# Nanobody variants against methylated-DNA--protein-cysteine methyltransferase

A helical asparagine, hydrogen-bonded backbone to backbone with the starting nanobody, marked the modelled site on methylated-DNA--protein-cysteine methyltransferase, a DNA repair protein. All structures and changes in binding described here were computed, and none was measured.

Target sequence: MNNAYCYETQIGKIVIVENGTSITQLCFGEDIPKDVTILETDLLKEANKELEEYFRGKREKFDLSFDPQGTEFQKKVWKALQEIPYGKTYSYKNVAVNIGNEKACRAVGMANNKNPIPIFIPCHRVIGANGSLVGYAGGLDVKEKLLKIEKENSKG

Starting nanobody: QVQLVESGGALVQPGGSLRLSCAASGFTVRSYSMRWYRQAPGKEREWVAGIAAFIDETEYEDSVKGRFTISRDDARNTVYLQMNSLKPEDTAVYYCAAARVDPDDPDKIIYYWGQGTQVTVSS

Backbone model:
């Protein structure tokens, strides 16, 4: 059973979706995806609580299960993103090298941009080789804000 | 100083098994993409298997898939290549490698190589 709920955050409204055991989507805005029940489950309450702690600079890691849907390559990239340390950024090439396919930099970038659970899976921590901010589902203003929160609250 | 030391190479009969070890010092194997390559006499060095940095995702060259297994032991800072159902065409010097992006030049990839260990499959 898929459940969703809309939350107000300091970056605006977001919708979090879960499948009964795992978070499956985070959507910017208030539009609820098709074929879900609007219900604030205990899992969604915990996800929002952890997200609030993150925005206050009090949480670096999420204690949640994620089940993003995608190709096997996309899932590999999204796993690798979760290993980028809080307050740090990697280039697309760094991610490609880490997953063992340095020639896949463009494909990594496309997979990063298709991340269905932004913030929780930290695609905002990936930037261009020259340090430029390239694309983000919530807009570059949101990406800059997330990076700023992490920079100001990291110990290094 | 970064160092990779391979061991475990031997002479084995076709159908036999070997486990190669790659002990690392100067870095943590979990933080690098760790790979095995091999070079047969008169041929170019070729990629055999890899394990991703930080996550336990592995990949294999088609001719070894199902026969070889790469693994990582964080406590010993060591990477292994378990080689089963060995064939004469598996005869080569096997090299352990670590890959990272150059911290001073994000467009450059740095490879660290071991000295190699000889595997010979012969009746």
């Amino acid at each position: 059973m898929n459940n969703a709920y809309c939350y107000e955050t300091q970056i605006g409204k977001i919708v979090i979706v879960e499948n009964g055991t795992s978070i499956t989507q985070l959507c910017f805005g208030e539009d609820i995806p098709k074929d879900v029940t609007i219900l604030e489950t205990d899992l969604l309450k915990e996800a929002n609580k952890e997200l609030e702690e993150y925005f206050r600079g009090k949480r670096e890691k999420f204690d949640l299960s994620f089940d993003p849907q995608g190709t096997e390559f996309q899932k590999k990239v999204w796993k690798a993103l979760q290993e980028i340390p809080y307050g740090k950024t990697y280039s697309y090439k760094n991610v490609a090298v880490n997953i063992g396919n340095e020639k896949a930099c463009r494909a990594v970038g496309m997979a990063n941009n298709k991340n269905p659970i932004p913030i929780f899976i930290p695609c905002h921590r990936v930037i261009g080789a020259n340090g430029s901010l390239v694309g983000y589902a919530g807009g570059l203003d949101v990406k800059e804000k997330l990076l700023k929160i992490e920079k100001e609250n990291s110990k290094g | 100083q970064v160092q990779l030391v391979e061991s475990g190479g031997a002479l084995v009969q076709p159908g036999g098994s070997l486990r190669l070890s790659c002990a690392a010092s100067g870095f943590t194997v979990r933080s690098y993409s760790m790979r095995w390559y091999r070079q047969a006499p008169g041929k170019e060095r070729e990629w055999v298997a890899g394990i991703a940095a930080f996550i336990d995702e592995t990949e294999y060259e088609d001719s070894v898939k199902g026969r070889f297994t790469i693994s990582r032991d964080d406590a010993r800072n060591t990477v292994y290549l378990q080689m089963n159902s060995l064939k004469p065409e598996d005869t080569a010097v096997y090299y352990c490698a670590a890959a990272r992006v150059d911290p001073d030049d994000p467009d450059k990839i740095i490879y660290y190589w071991g000295q190699g260990t000889q595997v010979t499959v012969s009746s």

That asparagine was target N98, with residues numbered sequentially along each chain rather than by an antibody scheme. Every edit was made in the binder, and each variant was compared with the parent sequence, the best design up to that point.

Variant 1. A53→Y enlarged the CDR2 residue that made the backbone bond to target N98 and rested against it. The edit was predicted to be harmful and was dropped. Tyrosine kept both contacts, but the binder shifted, gaining framework contacts while CDR3 lost others with target K93, V97 and E102. That trade may have been unfavorable.

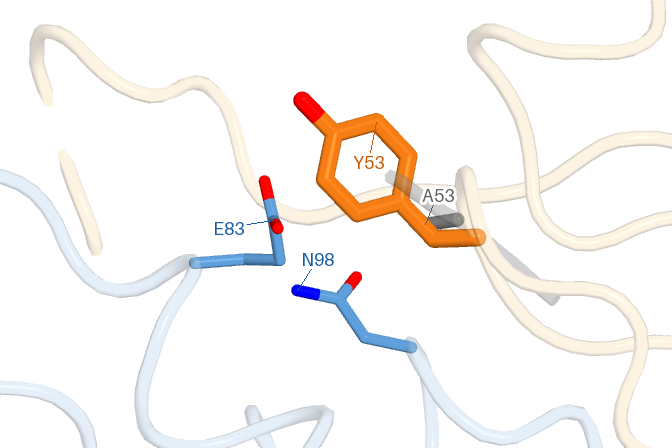
A53→Y near target E83 and N98, with the old side chain gray, the new one orange and target residues blue. Each close-up shows one of several predicted models, with close polar atoms joined by dashes; only those that persist from model to model count as bonds in the text.

Variant 2. R35→W and Y111→N changed two partners of target E102: R35 in CDR1 had formed a salt bridge to it while touching target G100, and Y111 in CDR3 had hydrogen-bonded to it. The pair was predicted to be very harmful. No reliable pose emerged. Loss of the charge pair was a plausible cause, though the edits were not separated.

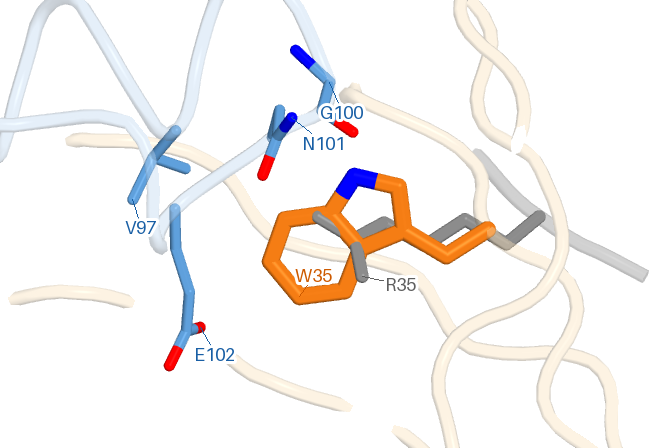
R35→W with target V97, G100, N101 and E102.

Variant 3. F54→Y added a hydroxyl to the CDR2 ring lying against target E83, and Y111→G removed the side chain bonded to target E102. Predicted to be helpful, the pair entered the parent sequence. Y54 still touched E83, while G111 made no lasting contact. The binder shifted, its framework Y37 bonding to target E102 and its W47 meeting target G100 and N101, at the cost of contacts from binder A53, D107 and I109. Variant 1 had gained the same framework contacts, so these alone did not explain the result, and neither edit could be credited separately.

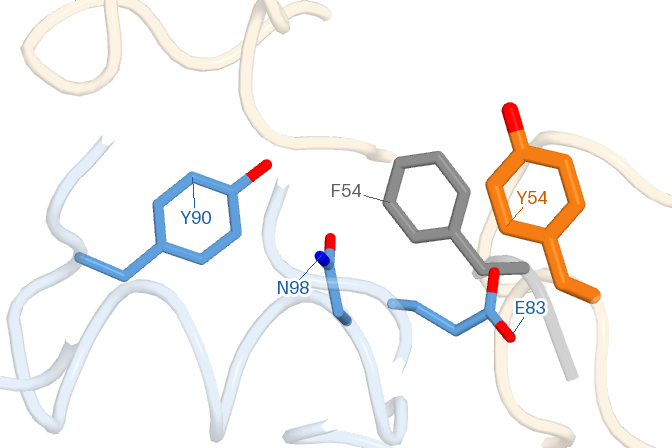
F54→Y with target E83, Y90 and N98.

Variant 4. R35→Y replaced the arginine that paired with target E102, touched G100 and now also bonded to the backbone of target V97. This was predicted to be very harmful. The binder could not be placed with confidence, perhaps because a neutral ring could not supply the charge that suited E102.

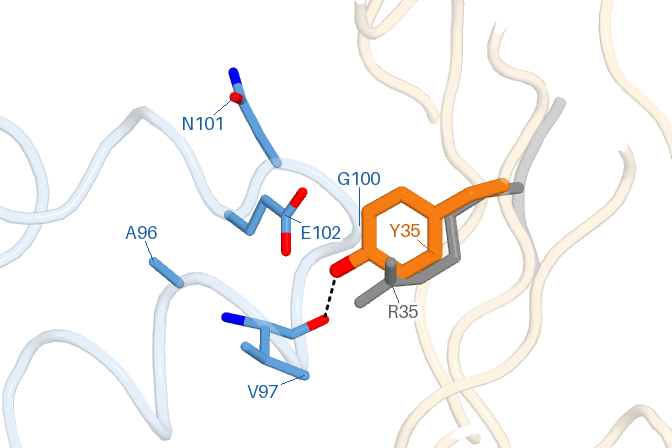
R35→Y with target A96, V97, G100, N101 and E102.

Variant 5. A53→K put a long, positive side chain where alanine made only its backbone bond to target N98. It was predicted to be harmful. Lysine kept that bond and leaned on N98, but binder I55 lost touch with target A80, a nonpolar contact that may have been worth more.

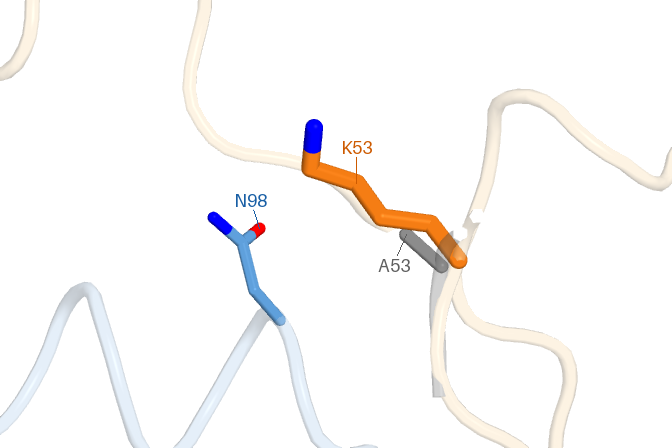
A53→K beside target N98.

Variant 6. E59→R reversed the charge of a CDR2 residue that formed a salt bridge with target K76 and lay against target F73 and N101. The reversal was predicted to be severely harmful. No dependable pose remained, and repulsion between arginine and K76 was a likely reason.

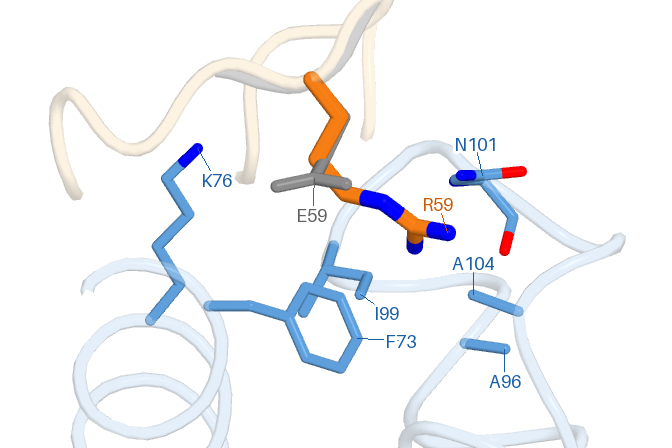
E59→R, laid onto the earlier design's pose, with target F73, K76, A96, I99, N101 and A104.

Variant 7. I55→V trimmed one carbon from a CDR2 side chain nestled against target K79 and A80. Small as it was, the edit was predicted to be very harmful. The complex became uncertain, which suggested that isoleucine's full reach was needed to meet this helix.

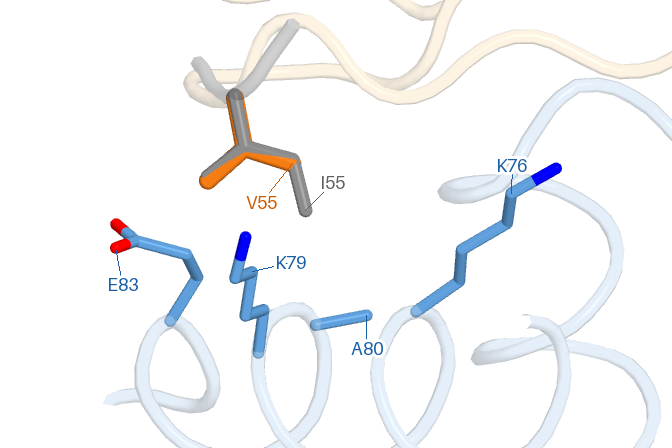
I55→V with target K76, K79, A80 and E83.

Variant 8. E57→V removed a CDR2 acid that lay along target K76 and K79 and paired with the latter, while P103→L replaced a CDR3 proline that grazed target K88 and Y90. Together they were predicted to be very harmful. With no trustworthy pose, the lost salt bridge could not be distinguished from a loosened loop as the cause.

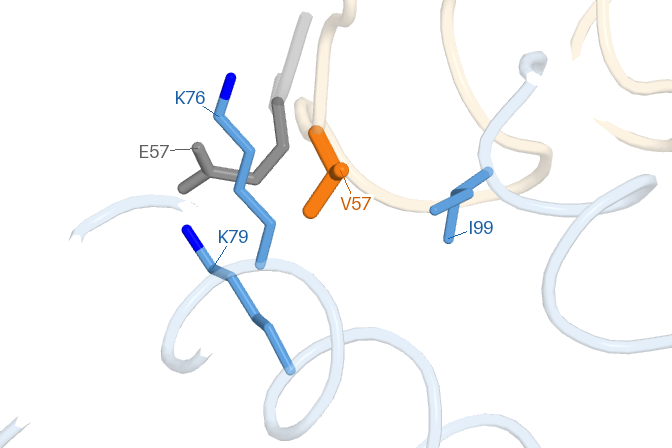
E57→V with target K76, K79 and I99.

Variant 9. I109→F placed an aromatic ring where a CDR3 isoleucine touched target V97. The swap was predicted to be strongly harmful and left no clear binding arrangement. Both side chains were hydrophobic, so size or shape was the likelier problem.

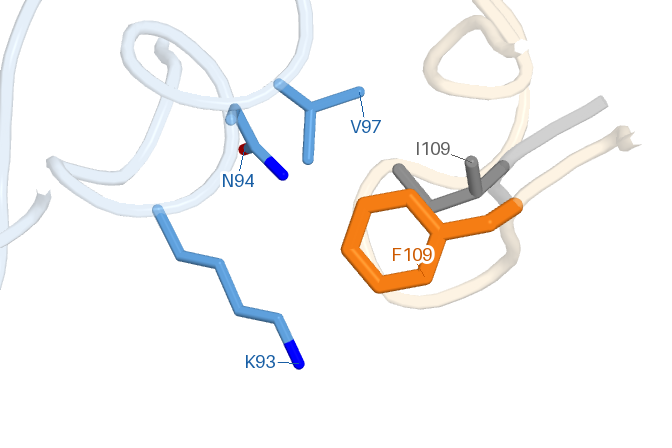
I109→F with target K93, N94 and V97.

Variant 10. P106→L altered a CDR3 proline that sat against target Y90 and bonded through its backbone to target N94. This too was predicted to be very harmful, and the binder found no settled position. Proline's rigid ring may have shaped the loop for both contacts.

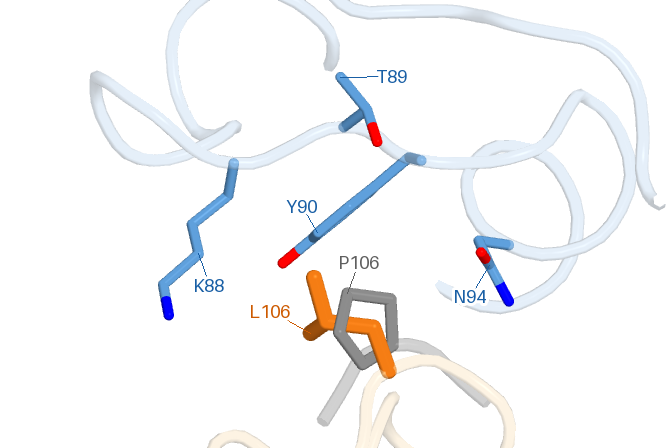
P106→L with target K88, T89, Y90 and N94.

Variant 11. Y54→R exchanged the ring resting on target E83 for a positive side chain. The edit was predicted to be helpful and was carried forward. Arginine kept the contact and binder I55 also reached E83, although binder V101 left target V97. Attraction to the acid probably contributed, but no salt bridge appeared.

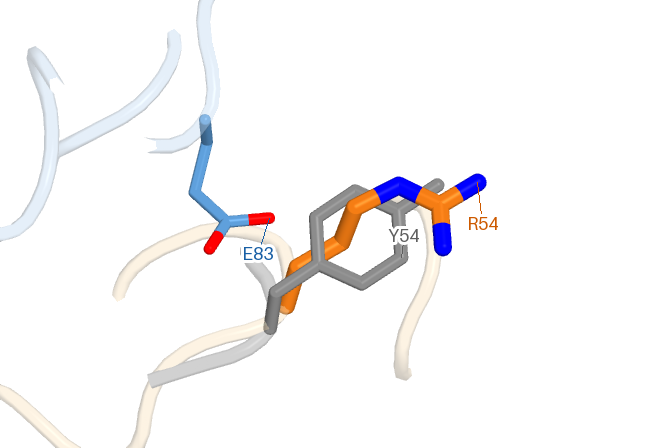
Y54→R beside target E83.

Variant 12. A53→Y was repeated in the parent sequence carrying R54 and G111, where alanine touched target N98 and bonded to its backbone. This time it was predicted to be helpful, and it was kept. Y53 preserved both contacts and reached target E83, with which binder R54 now formed a salt bridge. Binder W47 settled against target G100, and binder V101 regained target V97 while losing a backbone bond to N98. The contrast with variant 1 suggested that tyrosine's value depended on its neighbors and the pose.

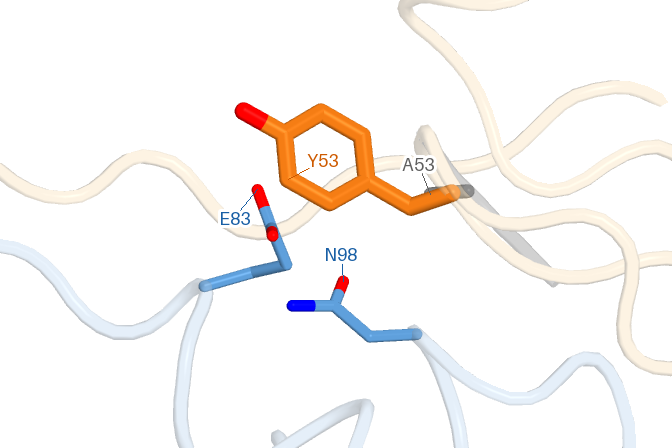
A53→Y with target E83 and N98.

Variant 13. S33→N enlarged a CDR1 serine that bonded to the backbone of target V97 and touched target N98. The change was predicted to be very harmful. No convincing pose was found, possibly because an amide could not fit where the small hydroxyl had approached the backbone.

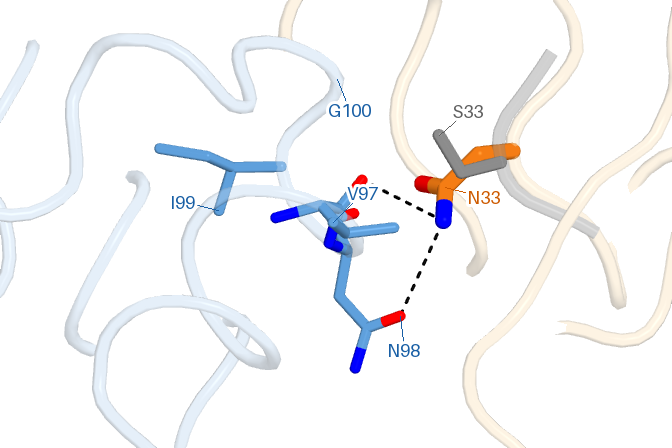
S33→N with target V97, N98, I99 and G100.

Variant 14. R54→W replaced the arginine paired with target E83, and E57→D shortened the acid paired with target K79. The combination was predicted to be severely harmful. The binder's placement was unresolved. Both salt bridges may have suffered, one through charge and the other through reach, but neither edit was tested alone.

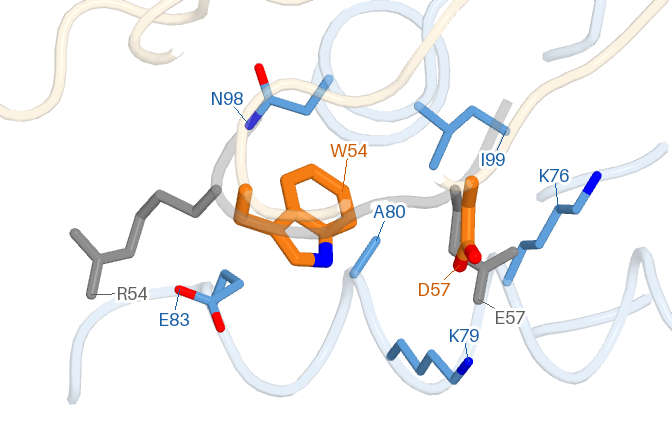
R54→W and E57→D with target K76, K79, A80, E83, N98 and I99.

Variant 15. R35→Y was repeated in the newer parent sequence, where arginine still paired with target E102 and bonded to the backbone of target V97. It was predicted to be harmful, though less so than in variant 4. Tyrosine kept the V97 bond and touched target G100, which binder W47 no longer rested against. The missing salt bridge probably accounted for the penalty.

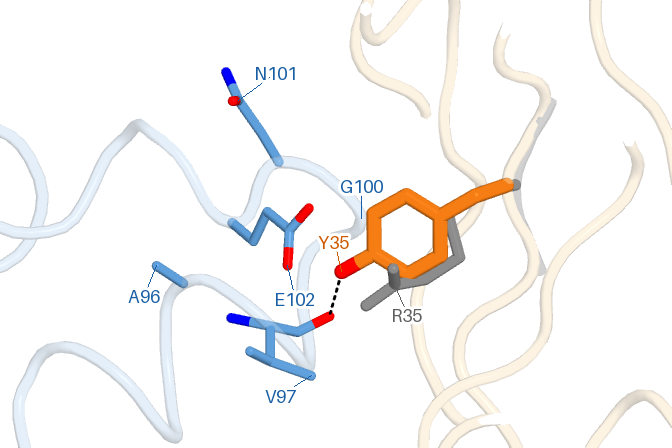
R35→Y with target A96, V97, G100, N101 and E102.

The best design was variant 12, which carried A53→Y, F54→R and Y111→G and was predicted to bind far better than the start.

Final sequence: QVQLVESGGALVQPGGSLRLSCAASGFTVRSYSMRWYRQAPGKEREWVAGIAYRIDETEYEDSVKGRFTISRDDARNTVYLQMNSLKPEDTAVYYCAAARVDPDDPDKIIGYWGQGTQVTVSS

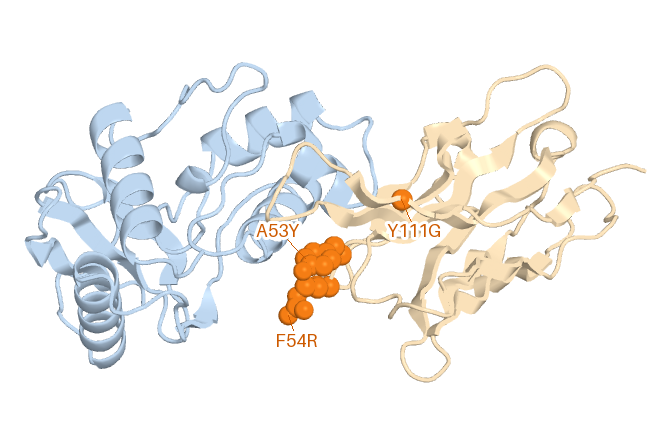
The whole final complex, with the target pale blue, the binder pale orange and side chains that differ from the start as orange spheres.

The predictions favored a binder that matched the target's charges: R35 opposite target E102, R54 opposite E83, and glutamates at 57 and 59 opposite K79 and K76. They also favored closely fitted binder side chains, namely a small serine at 33, isoleucines at 55 and 109, and proline at 106 against target Y90. Framework Y37 and W47 engaged the target loop from G100 to E102 but were never varied. Tyrosine at binder 53 was favored only once R54 and G111 were present. The changes to avoid, as modelled, were removing or reversing the paired charges, enlarging 33 or 109, shortening 55, and placing lysine at 53 or leucine at 106.